Binder Design Against Ribonuclease VapC

The target is ribonuclease VapC from Geodermatophilaceae.

Target sequence: MTLVVDSSAVVAALVNDGPEGDWAREAMEGQPLAAPAHLFVEVSNSLRRNVMAGHLTRDVAALAHHDLAQLRVAVFGFEPFAERVWELHPTVTAYDAAYVALAEELDVPVVTLDRRLARANGPTCTFLTPD

Starting minibinder sequence: MDREERRRELSGLTIEELLKLLKEEQEEYLKELRELGKKLEKDVKNAPTEEERKEVIRKFREKYKELSEEFEEYERDILEELRKKEREEERRRR

Here is the predicted structure of the unmutated complex.
Amino acid sequence: MTLVVDSSAVVAALVNDGPEGDWAREAMEGQPLAAPAHLFVEVSNSLRRNVMAGHLTRDVAALAHHDLAQLRVAVFGFEPFAERVWELHPTVTAYDAAYVALAEELDVPVVTLDRRLARANGPTCTFLTPD
Amino acid sequence: MDREERRRELSGLTIEELLKLLKEEQEEYLKELRELGKKLEKDVKNAPTEEERKEVIRKFREKYKELSEEFEEYERDILEELRKKEREEERRRR
């Protein structure tokens, strides 16, 4: 089953050695992945923030960033989803709405660790979360 | 290809051959999905009216559904054969 993956799921799969990381890796394992093009920038920035906050060493983050560049994902541009992204703006940020709009169009779940997104009003797709 | 004919061909493969085939089919699916996404983006940008934009998105949805259903059926057949061969291997080891 094709899955849309958001940045929280990818970050967890790359660097979280605990149960949430295990969950993310297992959820994505052997599944074709799709995402909006900004996934890569979002993950890169999350790795940066974790280094600046002292949650990751520079060496661990650099290895994760290399793995990010190798991630096998079908990437989609913004323009086909612009209208749906805007429709979602009352309850969903534009960053998150792009993942939702893609998942709705493909009729597949979003893999996320963001429970606020998973419970937001507006999305019609299914969410896969840990628990 | 007939689904029964495909299952017969898969039954002749080893576990290693089935795993390699599964990986190759997933990679081909991802390649086709990426190409479909690029075409969608290009065609949406080039659609001069909202009616043409909606038609582009509709055609994308149809092609995606055909592509994904074909891949998922083939993937399911490979996984079923893998599961069958793994059970056979377990019985021989006991």

All structures and outcomes here are model predictions, untested by experiment.

If E27M/Y29T/E75V is made in the starting design, our first reference, the binder is predicted to bind far worse, and in a different pose. Binder Glu27 gives up its salt bridge to target Arg72, and Tyr29 its hydrogen bond to target Thr2 and packing against Pro32. Met27 and Thr29 instead meet target Pro80 and Phe76, while binder position 75 stays peripheral.

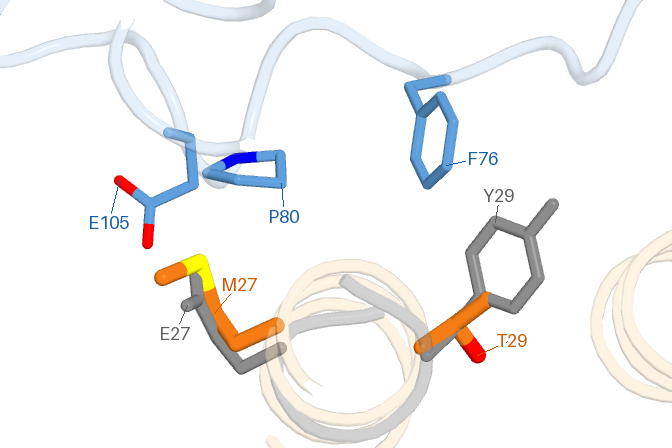
Y29T and E27M near target Phe76, Pro80 and Glu105, with the old binder overlaid on the new pose, old side chains gray, new ones orange and target residues blue. These views use one predicted model apiece and draw its polar contacts as dashes; the text goes by what most predictions agree on, which may be fewer bonds.

The next round tries Y29K/V44E; modelled binding drops sharply, and no reliable pose emerges. Binder Tyr29 loses the ring that lies against target Pro32, and Val44, beside target Glu79 and Pro80, becomes acidic. Lost packing and charge repulsion are both plausible causes.

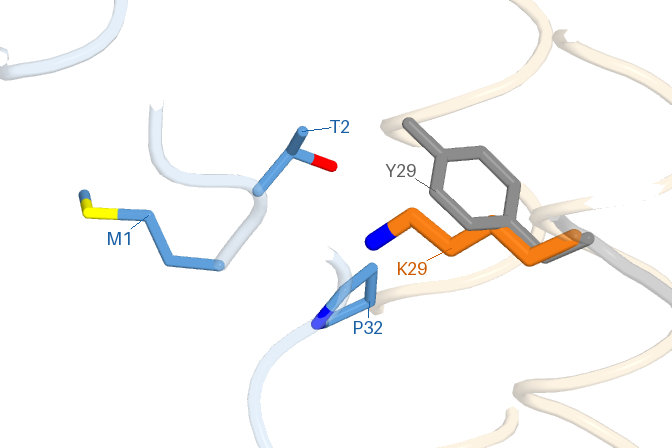
Y29K overlaid on the reference pose, near target Met1, Thr2 and Pro32.

There is reason to expect that L33Q/E41K/E50G makes binding far weaker, with the binder's placement uncertain. Removing binder acids near target Glu79 and Glu83 should ease repulsion, but Gln33 brings a polar amide to where leucine covers target Ala74 and Phe76, which may cost more.

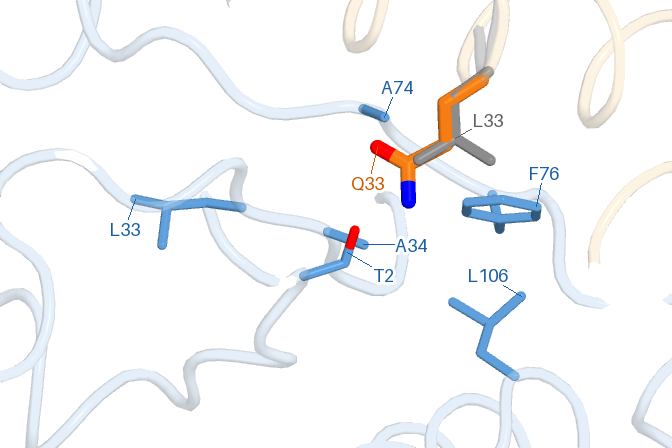
Binder L33Q overlaid on the reference pose, near target Ala34, Ala74, Phe76 and Leu106.

If R34E/Y64F is made, the binder is predicted to bind better. Binder Arg34 sits near the equally positive target Arg72, whereas Glu34 forms a salt bridge with it, still touching Ala74 but losing a hydrogen bond to the Val73 backbone. Binder Phe64 lacks tyrosine's hydrogen bond to the target Leu106 backbone, yet packs against both Leu106 and Val108. Charge matching, nonpolar packing or both could explain the gain. This design becomes the reference.

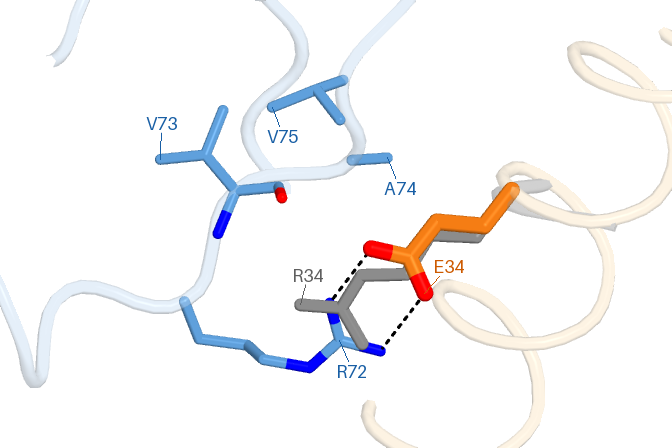
R34E with target Arg72, Val73, Ala74 and Val75.

With E27D/K45R tried, binding holds about steady, per the model. Both replacements preserve charge: binder Asp27 still pairs with target Arg72, and Arg45 with target Glu79. A little packing against target Arg72 and Pro32 is lost, and the reference stands.

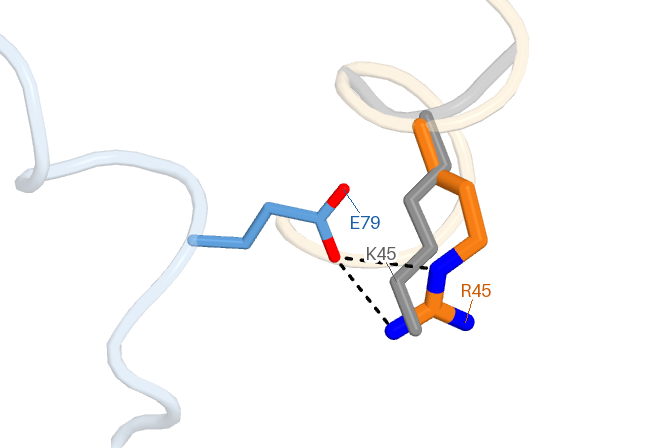
K45R with target Glu79.

We can expect E41D/R61M to make binding much weaker. The shorter binder Asp41 only grazes target Pro80, and Met61 touches target Glu105 but cannot form arginine's salt bridge. Binder Lys45 also loses its bridge to target Glu79, so lost charge pairing is a likely contributor.

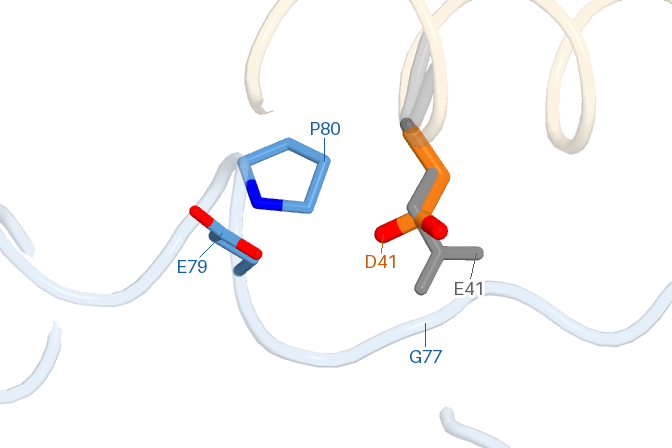
E41D with target Gly77, Glu79 and Pro80.

If L30I/F64L is made, the binder is predicted to bind far worse. Binder residue 30 trades target Pro32 for Ala74, and residue 64 trades target Val108 for Phe76 and Glu105. Binder Glu27 also lets go of target Arg72, and Val44 of target Pro80. Both replacements remain hydrophobic, which suggests that shape matters too.

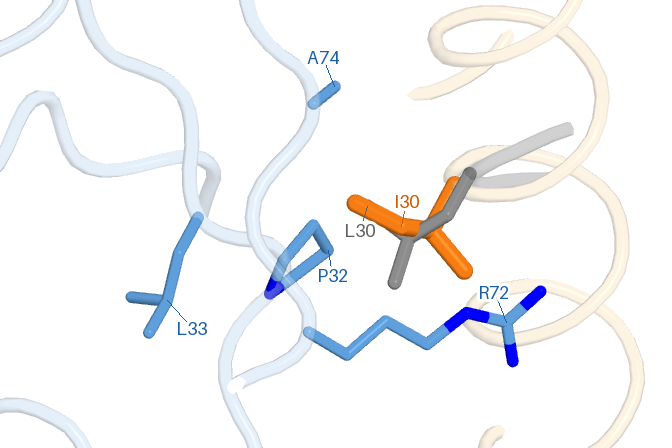
L30I with target Pro32, Leu33, Arg72 and Ala74.

Y29H/E41A is tried next; computed binding falls steeply. Binder His29 still rests on target Pro32 but misses the hydrogen bond to Thr2, and the small Ala41 scarcely reaches target Pro80. Binder Gln26 and Leu30 also leave Pro32, and new contacts elsewhere apparently fail to compensate.

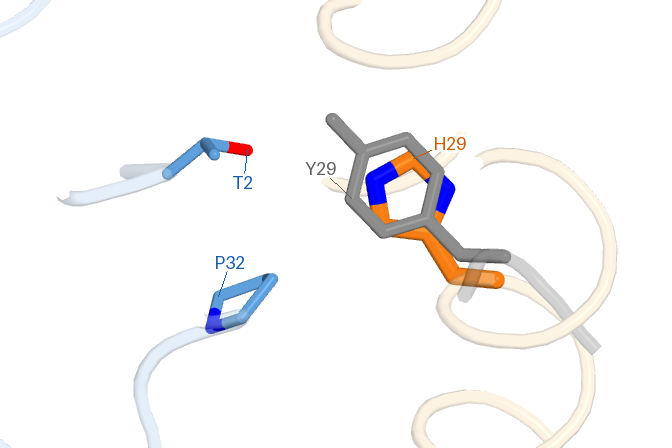
Y29H with target Thr2 and Pro32.

There is reason to expect that Y29L/G37V/L40K makes binding far weaker, and the model finds no dependable pose. On the binder, Leu29 has no hydroxyl for target Thr2, Val37 adds bulk near target Phe76, and Lys40 puts a charge where leucine meets target Pro80. Any of these could be responsible.

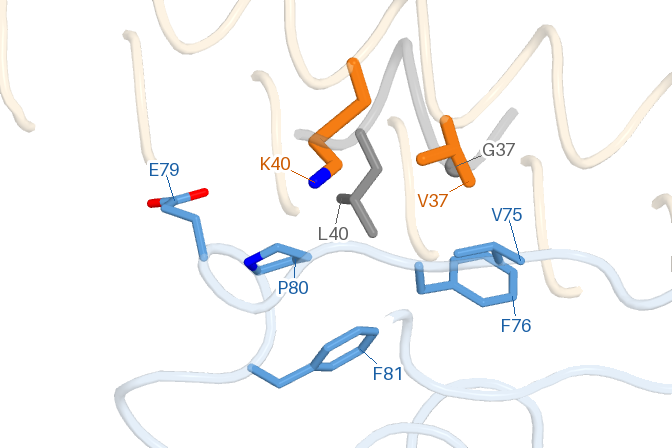
L40K and G37V with target Phe76, Glu79, Pro80 and Phe81.

If L40V/R61N is made, the binder is expected to bind far worse, with no settled placement. Both binder side chains shorten, so Val40 may fall short of target Pro80, while the neutral Asn61 cannot keep the salt bridge to target Glu105.

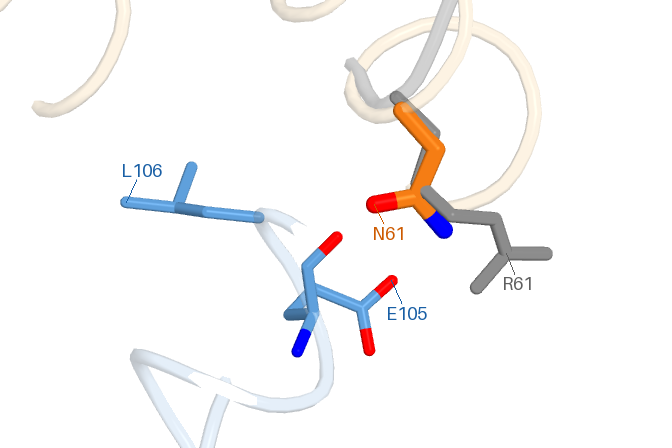
R61N overlaid on the reference pose, near target Glu105 and Leu106.

This round tries E27Y/Y29N; binding drops a long way, per the model. Binder Tyr27 lies against target Arg72 without balancing its charge. Asn29 loses the hydrogen bond to target Thr2 and hardly reaches Pro32, from which binder Gln26, Leu30 and Phe71 also withdraw. Uncovering this proline may be part of the cost.

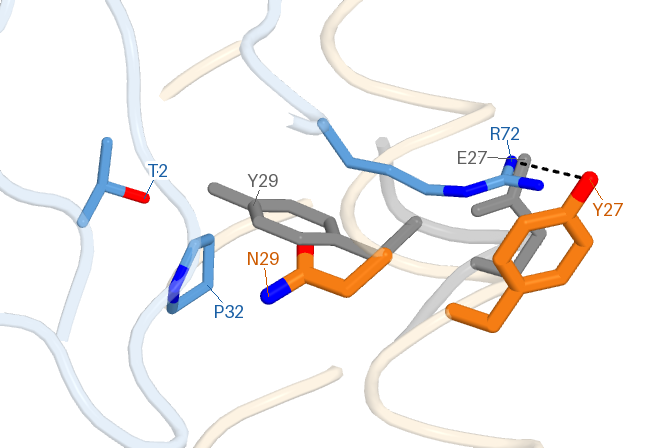
E27Y and Y29N with target Thr2, Pro32 and Arg72.

We can expect L33N/F64Y/F71L to make binding much weaker, leaving the pose unresolved. The binder's polar Asn33 seems ill suited to target Ala74 and Phe76. However, Tyr64 restores a hydroxyl near target Leu106 and Leu71 removes a ring from target Pro32, so the causes cannot be separated.

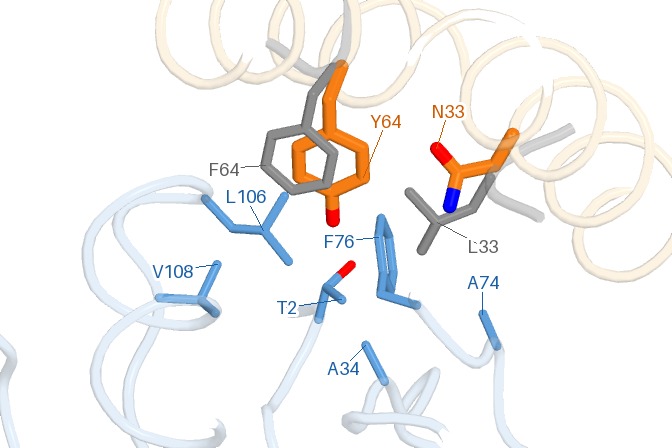
F64Y and L33N overlaid on the reference pose, near target Ala74, Phe76, Leu106 and Val108.

If E50A/R61D is made, the binder is predicted to bind far worse and cannot be placed reliably. Ala50 removes a binder acid near target Glu83, but Asp61 sets a negative charge opposite target Glu105, probably turning attraction into repulsion.

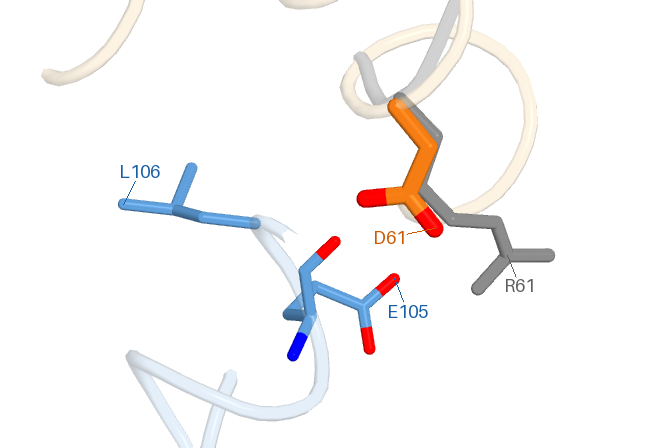
R61D overlaid on the reference pose, near target Glu105 and Leu106.

With E9L/E27D/I57R tried, binding rises, per the model. Binder Ile57 merely rests against target Glu105, whereas Arg57 forms a salt bridge with it and a hydrogen bond to the target Pro80 backbone. Binder Leu9 makes no lasting contact. At target Arg72, binder Asp27 keeps its salt bridge, Gln26 gains a hydrogen bond, Glu34 loses its bridge and Lys23 brings a like charge close. Arg57 is a plausible source of the gain, though it is never tested alone. All three replacements enter the reference.

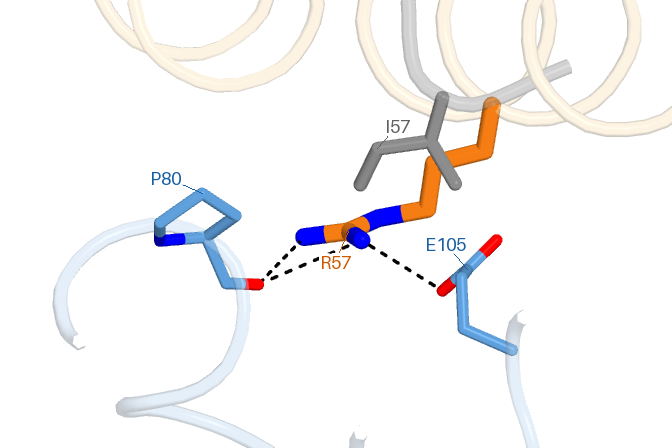
I57R with target Pro80 and Glu105.

There is reason to expect that F64M/F71L makes binding weaker. Binder Met64 keeps target Leu106 but loses Val108, Leu71 only brushes target Pro32, and Gln26 loses its hydrogen bond to target Arg72. Broad aromatic rings seem to cover these nonpolar patches better.

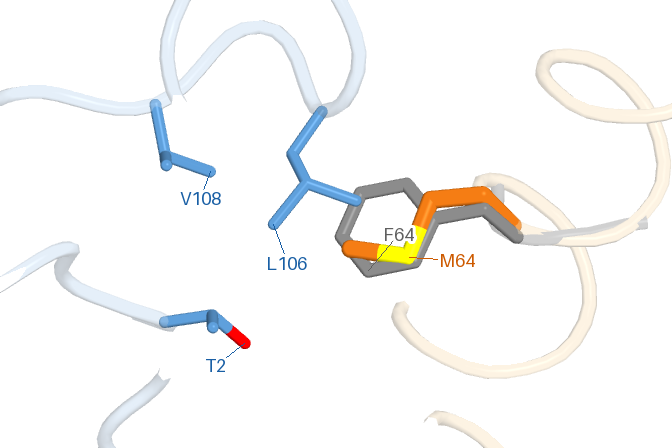
F64M with target Thr2, Leu106 and Val108.

If K45R/S68A is made, the binder is predicted to bind about equally well. Binder Lys45 now hardly meets target Glu79; Arg45 restores packing and a salt bridge, while Ala68 stays off the interface. The added bridge brings no evident benefit, for reasons the contacts do not reveal, and neither replacement is kept.

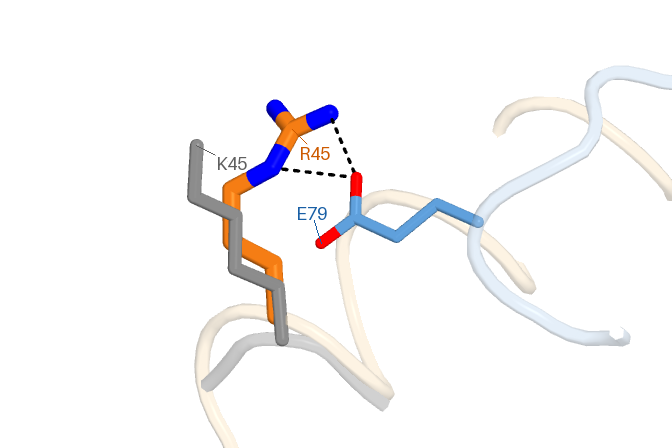
K45R with target Glu79.

K23Q/K45R/L79Q is tried next; modelled binding holds roughly steady, and the reference stays. Binder Gln23 packs against target Arg72 without lysine's charge, and Arg45 again pairs with target Glu79. The binder's own residue 79 makes no stable contact. Binder positions 23 and 26 lose their hydrogen bonds to Arg72, perhaps offsetting any gain.

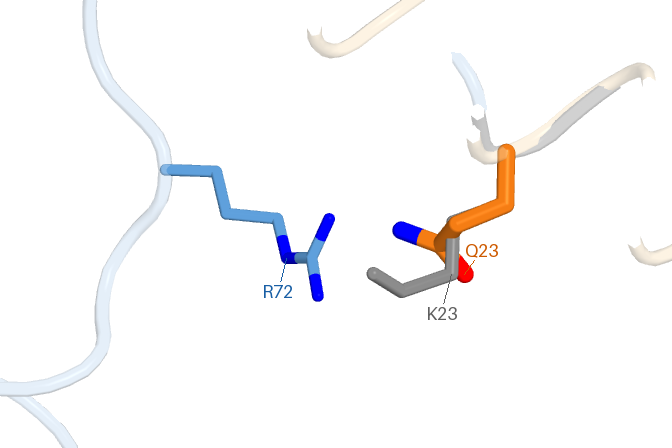
K23Q with target Arg72.

We can expect G37E/F64R to make binding far weaker, with no trustworthy pose. Binder Glu37 adds bulk and charge beside target Phe76, and Arg64 puts a charge where a ring covers target Leu106 and Val108. Both likely suit these nonpolar surfaces poorly.

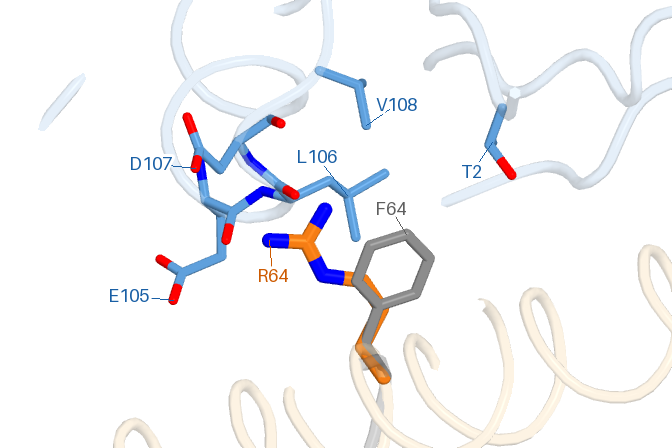
F64R overlaid on the reference pose, near target Glu105, Leu106, Asp107 and Val108.

The best design overall carries E9L/E27D/R34E/I57R/Y64F. It is predicted to bind far better than the start, through a confidently modelled interface.

Final sequence: MDREERRRLLSGLTIEELLKLLKEEQDEYLKELEELGKKLEKDVKNAPTEEERKEVRRKFREKFKELSEEFEEYERDILEELRKKEREEERRRR

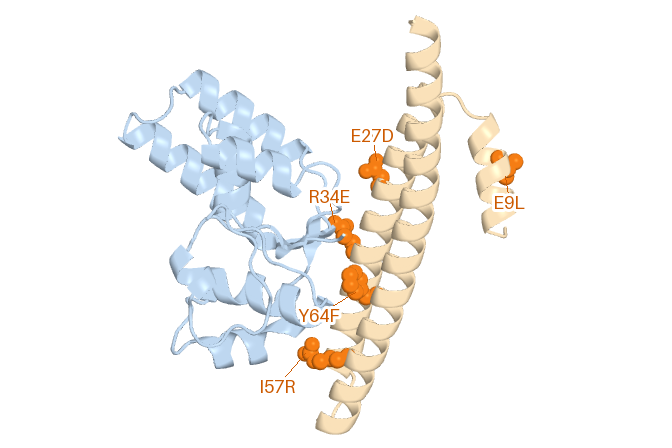
The final complex, with the target pale blue, the binder pale orange and side chains that differ from the start as orange spheres.

The predictions favor a largely nonpolar face built from the binder's second and third helices. On the second, Tyr29 covers target Pro32 and hydrogen bonds to Thr2, while leucines at 30, 33 and 40 meet target Pro32, Ala74, Phe76 and Pro80. On the third, phenylalanines at 60, 64 and 71 cover target Phe76, Leu106, Val108 and Pro32. Around this face, the predictions favor complementary charges: acids at binder 27 and 34 near target Arg72, and arginines at 57 and 61 facing target Glu105. Binder position 45 appears to accept lysine or arginine.

The predictions disfavor designs that shrink the nonpolar residues or make them polar, replace binder Tyr29, enlarge Gly37 or remove the positive charge of Arg61. Because every round combines replacements, these preferences for single positions remain inferences.